User: Which surface of the target does this 70-residue minibinder cover? The target is a DUF4116 domain-containing protein from Paraburkholderia.

Target sequence: MSNIETNIDWDDKKQVRSAVRKACVLHHASDRLKDDDDVALSAIRASPIQLIEVSERLKNDQEFLLKGIASQAKVYRYLTDAQKADEDFLIKALEVKPEVKKYITDELKREIGNTDPLKFLKARKLYEKLTPEIEQKYGIAPEYEPAKPRFKI

Starting binder sequence: NEKKEKVKRLIKRAEELLKEAKRKSNNEFVKIVARYLKAAKIKYKKGKVSDEDTIFLLSSLIAILKVMLE

Modelled complex:
């Protein structure tokens, strides 16, 4: 039981970085430090739910998010539904951290089945790239659509 | 002719890869690829699609299946 909140200067980078590693306290940090890549990364590595409290810039920074995911796959769980619907980003996340597969939607898991998620998604992406030419040359409308964005039920 | 023989070889290859994909995981995407292969064979036999376009489709299905299996 540390006394993290008692003696912390919430605008001091070193103190705040140490505190967010020990407890879920990023919400106390100054706006400057919620926007600091190093402090925010330390926070989400230790406790992924702290992603809720990082700056809007970092929440929407795919490079930052991939660094967080590479250090801790569970960070993927706390992305928004819109972010989880971005399958190009999911491919990148799976490339840096295969354990992300634990946190994909149940509907996508059922669609993938026993196939490796990364291989499945890459194969589907290739299919989607080829579909317009297939339709043009063969006159067949695609019968398959990618999994729709999953919102919390 | 050469193109018709290529179509026959590509059908055989696509069927082999599809059988393997079905054994590993017969998910909805694999089932859709199967329907495309079936449609390709039917339309080709009826003469509704050219040799060249059939080769393109079959090669595309093979490429997709290889990415999934490899």
């Amino acid at each position: 039981m540390s006394n993290i909140e008692t003696n912390i200067d919430w605008d001091d980078k070193k103190q705040v970085r140490s505190a967010v590693r020990k407890a879920c306290v990023l919400h106390h940090a100054s706006d400057r430090l919620k926007d600091d890549d190093d402090v925010a990364l330390s926070a989400i590595r230790a406790s992924p739910i702290q992603l809720i409290e990082v700056s809007e810039r970092l929440k929407n920074d795919q490079e930052f998010l991939l660094k967080g995911i590479a250090s801790q796959a569970k960070v993927y769980r706390y992305l928004t539904d819109a972010q989880k619907a971005d399958e190009d980003f999911l491919i990148k996340a799976l490339e840096v951290k295969p354990e992300v597969k634990k946190y994909i939607t149940d509907e996508l898991k059922r669609e993938i089945g026993n196939t490796d998620p990364l291989k499945f998604l890459k194969a589907r992406k290739l299919y989607e790239k080829l579909t317009p030419e297939i339709e043009q040359k063969y006159g067949i409308a695609p019968e398959y659509e990618p999994a729709k964005p999953r919102f919390k039920i | 002719n050469e193109k018709k023989e290529k179509v026959k070889r590509l059908i055989k290859r696509a069927e082999e890869l599809l059988k393997e994909a079905k054994r590993k995981s017969n998910n909805e995407f694999v089932k859709i690829v199967a329907r495309y292969l079936k449609a390709a064979k039917i339309k080709y036999k009826k003469g509704k699609v050219s040799d060249e376009d059939t080769i393109f489709l079959l090669s595309s299905l093979i490429a997709i299946l290889k990415v999934m299996l490899e």

Expert: It covers a mostly helical stretch near the target's C-terminus, including F120, A123, Y127, I134 and Y138, mainly with its second and third helices. None of these binders has been made or tested, so every structure and binding effect is a prediction.

User: How does the binder change F29->V/A40->R/I64->M affect predicted affinity?

Expert: Predicted affinity decreases, so the starting design remains the running best. F29 and I64 originally pack around the target's A123 and Y127, and A40 against its Y138. This candidate has no reliable pose, and the three changes cannot be separated.

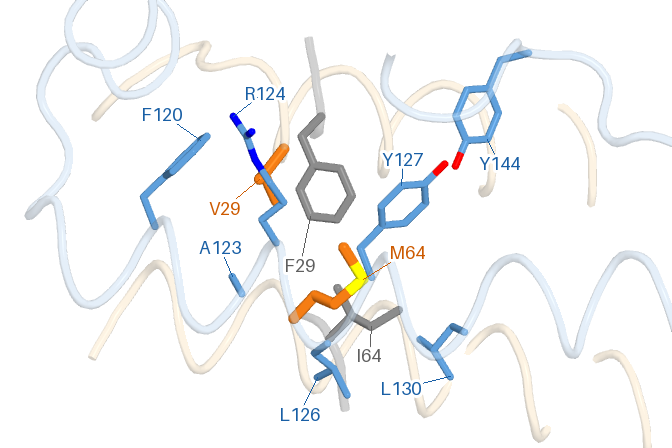
F29->V and I64->M near the target's F120, A123 and Y127, with old side chains gray, new ones orange and target residues blue. The close-ups each come from a single predicted structure, whose polar contacts are dashed; the description keeps to bonds found in a majority of the models.

User: Is I32->K predicted to bind more strongly or weakly than the running best?

Expert: Much more strongly in the prediction, and it becomes the running best. In the second helix, I32 rests on the target's Y144, whereas lysine lies against Y127. Binder F29 also leaves Y144, while N27 gains a hydrogen bond to the target's E111 backbone and M68 reaches F120. The gain may come from this wider resettling.

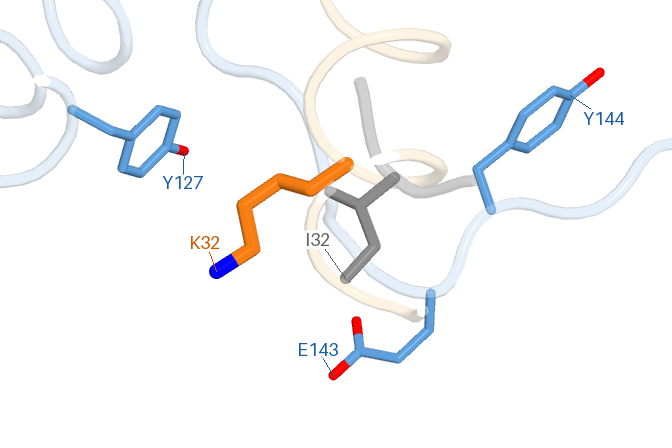
I32->K beside the target's Y127, E143 and Y144.

User: Characterise the predicted effect of E70->S on binding.

Expert: Unfavourable: modelled binding suffers, and E70 stays. Either terminal residue hydrogen-bonds through its backbone to the target's K119, and binder M68 even gains contact with T115. The contacts don't explain the drop, though losing a negative charge near lysine might.

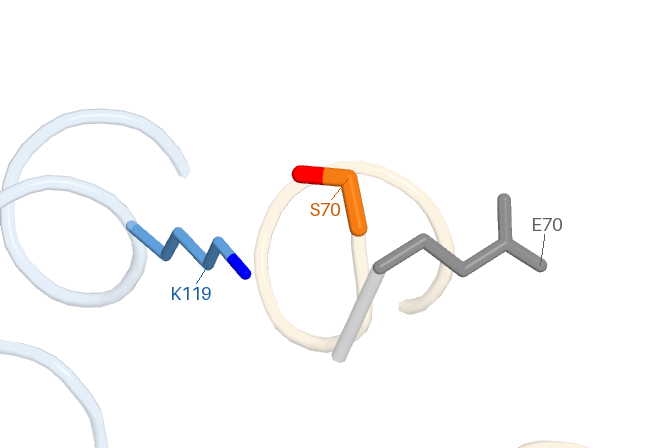
E70->S beside the target's K119.

User: Evaluate the effect of Y36->M on predicted affinity.

Expert: No discernible effect is predicted, so Y36 stays. Methionine loses tyrosine's hydrogen bond and packing with the target's Y127 but still lies against I134, E135 and I140. That remaining packing appears sufficient.

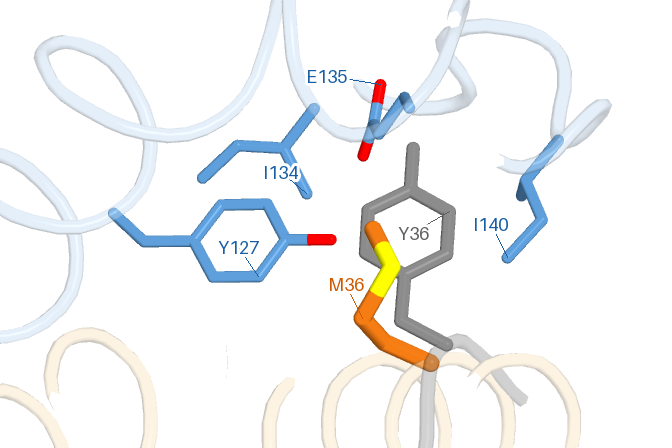
Y36->M among the target's Y127, I134, E135 and I140.

User: Would V67->D be a stronger or weaker binder?

Expert: Much weaker, by prediction, and it is dropped. Late in the third helix, V67 packs against the target's K122 and A123. Aspartate only grazes K119 and A123, and binder A40 and I64 each lose a contact. Despite the nearby lysines, a charged group probably suits this snug spot poorly.

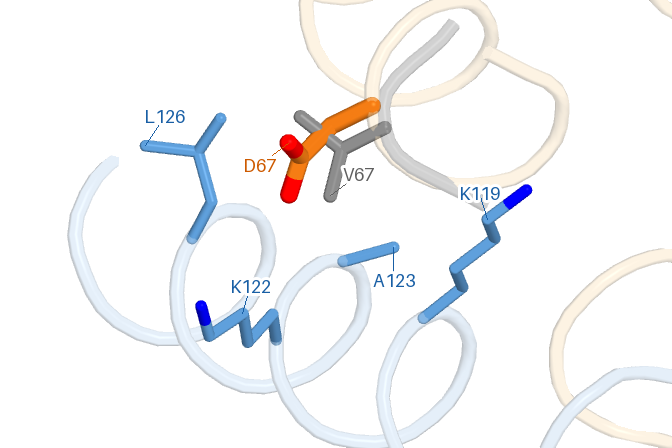
V67->D near the target's K119, K122 and A123.

User: What does A40->W/F56->R/I64->F do to modelled binding?

Expert: Modelled binding suffers badly, and the candidate is discarded. Previously A40 meets the target's Y138, F56 brushes E133, and I64 sits among A123, L126, Y127 and L130. Now no dependable pose emerges. Crowding by the new rings is plausible, but no single change can be blamed.

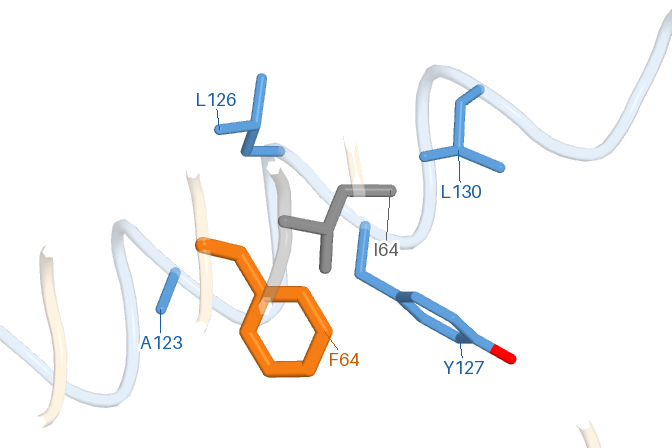
I64->F among the target's A123, L126, Y127 and L130.

User: How does predicted affinity respond to L57->S/V67->T/M68->F?

Expert: It is essentially unchanged, so the running best stands. Serine gives up L57's contact with the target's I134 but hydrogen-bonds to Y138. Threonine, shaped like valine, keeps K122 and A123. Phenylalanine retains M68's contacts with F120 and A123 and adds T115, while binder I64 loses A123. Gains and losses may cancel.

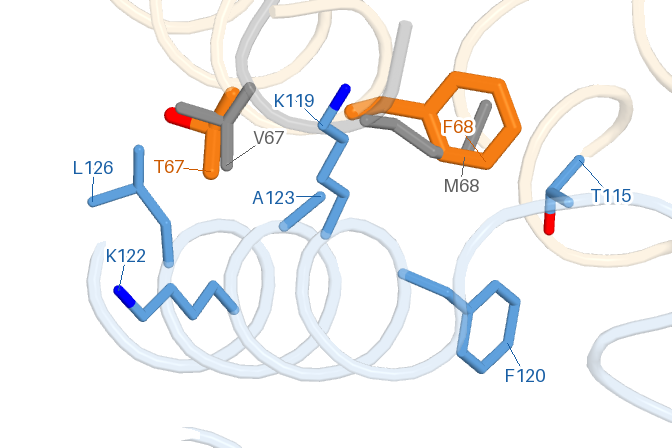
V67->T and M68->F near the target's T115, F120, K122 and A123.

User: Is I64->L expected to be stronger or weaker than the running best?

Expert: Far weaker in the prediction, so I64 stays. Isoleucine fits against the target's A123, L126, Y127 and L130, but leucine leaves no trustworthy pose. Since they are the same size, shape probably matters: isoleucine branches at the beta carbon, leucine one carbon farther out.

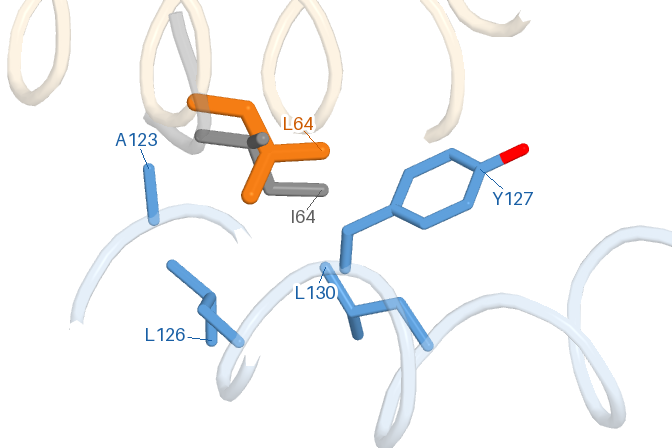
I64->L against the target's A123, L126, Y127 and L130.

User: Characterise the computed effect of A39->G.

Expert: Neutral: computed binding is unaltered, and alanine stays. In the second helix, A39 only skims the target's Y138 and I140, and glycine makes no lasting contact. The methyl group seems to contribute little.

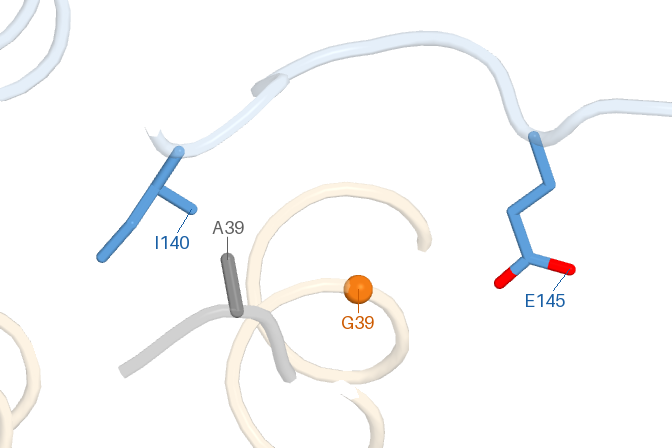
A39->G near the target's I140 and E145.

User: Evaluate F29->L/Y36->E/V49->L for predicted affinity.

Expert: Predicted affinity falls sharply, and the candidate is set aside. L29 keeps phenylalanine's partners, while L49 hardly reaches the target's Y138, which V49 packs against. E36 still hydrogen-bonds to Y127 but loses tyrosine's packing and brings a negative charge close to the target's E135. Repulsion is a reasonable suspect, though it isn't isolated.

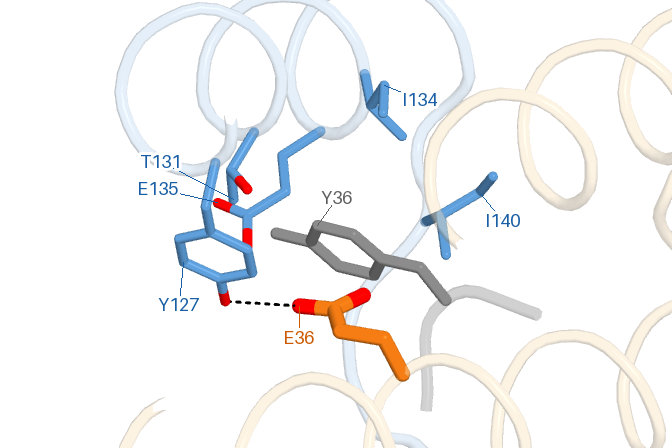
Y36->E near the target's Y127, I134, E135 and I140.

User: Does F56->Y make a stronger or weaker binder?

Expert: Neither: it is predicted to be about on par, so F56 stays. This third-helix phenylalanine scarcely meets the target's E133, whereas tyrosine packs against it and forms a hydrogen bond. That bond may merely replace one with water.

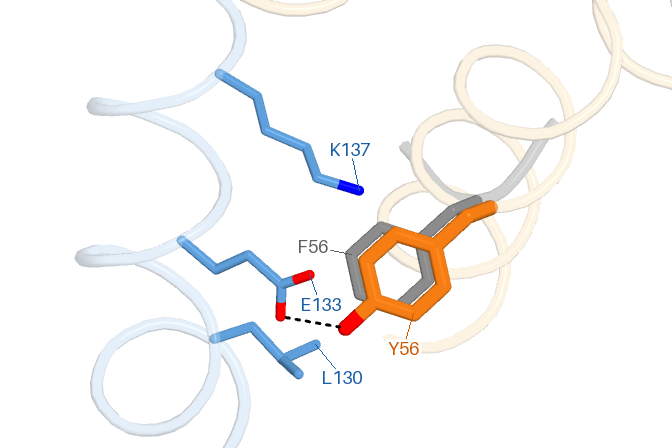
F56->Y near the target's L130, E133 and K137.

User: What is the predicted effect of M68->T on binding?

Expert: Strongly unfavourable in the prediction, so M68 stays. Methionine covers the target's F120 and A123, and with threonine no convincing pose remains. A short, polar side chain probably cannot fill that space, consistent with phenylalanine being tolerated in an earlier combination.

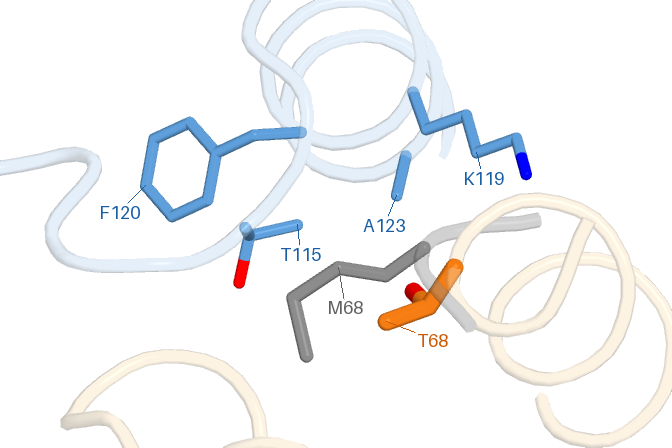
M68->T near the target's T115, F120 and A123.

User: Evaluate the effect of D53->E/L61->Y/I64->V on modelled affinity.

Expert: Modelled affinity increases, making this the running best. All three lie in the third helix. E53 trades aspartate's salt bridge with the target's K137 for packing on Y138. Where L61 has no stable contact, tyrosine packs against Y127 and I134 and hydrogen-bonds to T131. V64 keeps A123, L126 and Y127 but releases L130. Elsewhere, binder F56 gains Y138 as A40 and V49 lose their packing on it. Y61's new contacts are suggestive, but the credit belongs to the set.

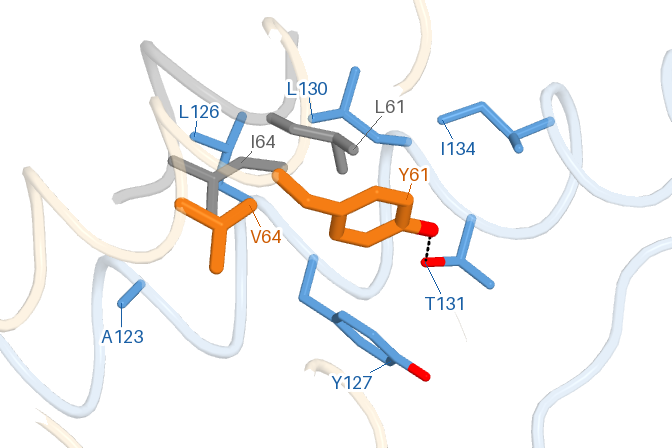
L61->Y and I64->V near the target's A123, Y127, T131 and I134.

User: Is E53->L/V64->F/M68->Y stronger or weaker than the running best?

Expert: It is predicted to be far weaker and is not kept. The contacts of E53 with the target's Y138, V64 around L126 and M68 around F120 give way to an uncertain pose. Phenylalanine at 64 again accompanies a large loss, though again alongside other changes.

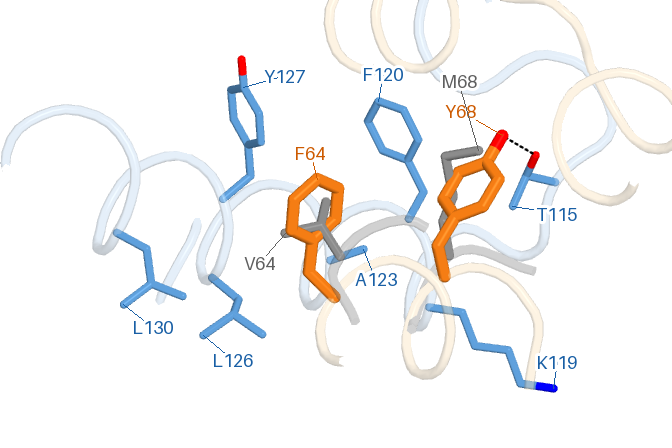
V64->F and M68->Y near the target's F120, A123, L126 and Y127.

User: Characterise the predicted effect of V49->I.

Expert: Neutral: predicted binding holds steady, and V49 stays. This loop valine now just brushes the target's Y138, while isoleucine packs on I140. The contact may be too peripheral to matter.

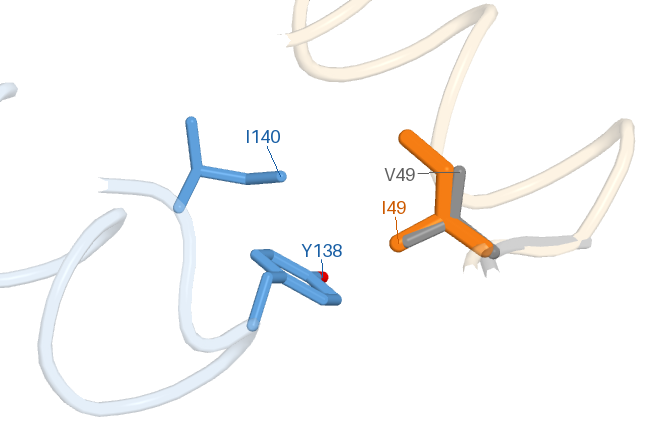
V49->I near the target's Y138 and I140.

User: How does L57->I affect predicted affinity?

Expert: Predicted affinity increases, and this becomes the running best. Leucine touches the target's I134 and I140, and isoleucine keeps both while adding Y138. Its branching apparently fits this hydrophobic cluster more closely.

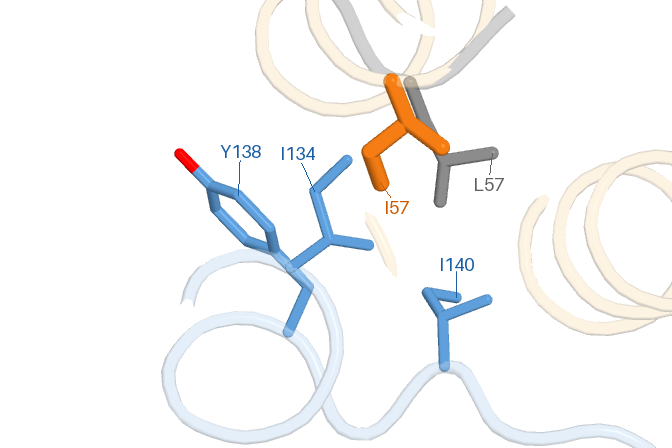
L57->I against the target's I134, Y138 and I140.

User: Which design is best overall, and what does this target want?

Expert: The best carries I32->K/D53->E/L57->I/L61->Y/I64->V. It has a confidently modelled interface and is predicted to bind far better than the start.

Final binder sequence: NEKKEKVKRLIKRAEELLKEAKRKSNNEFVKKVARYLKAAKIKYKKGKVSDEETIFILSSYIAVLKVMLE

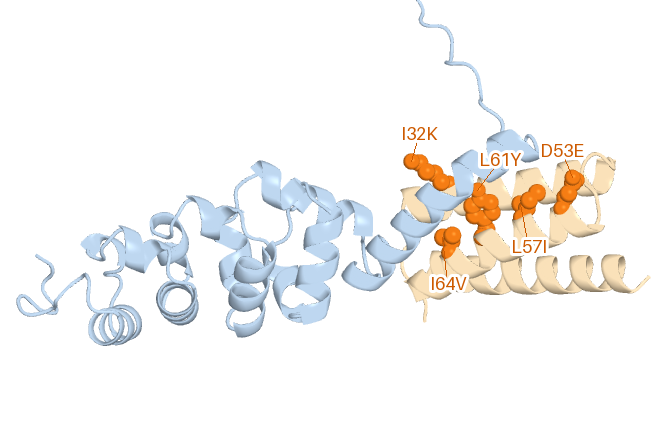
The final complex, with the target pale blue, the binder pale orange and side chains that differ from the start as orange spheres.

The predictions favour close, largely hydrophobic packing along the target's helical face. Around the target's F120, A123 and L126, they favour a beta-branched isoleucine or valine at binder position 64, a valine-shaped residue at 67 and a sizeable nonpolar one at 68, with F29 alongside. Toward the target's I134, Y138 and I140, they favour isoleucine at 57 and an uncharged, bulky residue such as tyrosine or methionine at 36. Lysine is preferred to isoleucine at 32, and glutamate to serine at 70. Y61, bridging the target's Y127, T131 and I134, is supported only together with E53 and V64.

The changes to avoid are leucine at 64, aspartate at 67 and threonine at 68. Larger residues at 64 and an acid at 36 are also suspect, though seen only in combinations. Extra contacts from 49 or 56 bring no predicted gain in the changes tried alone.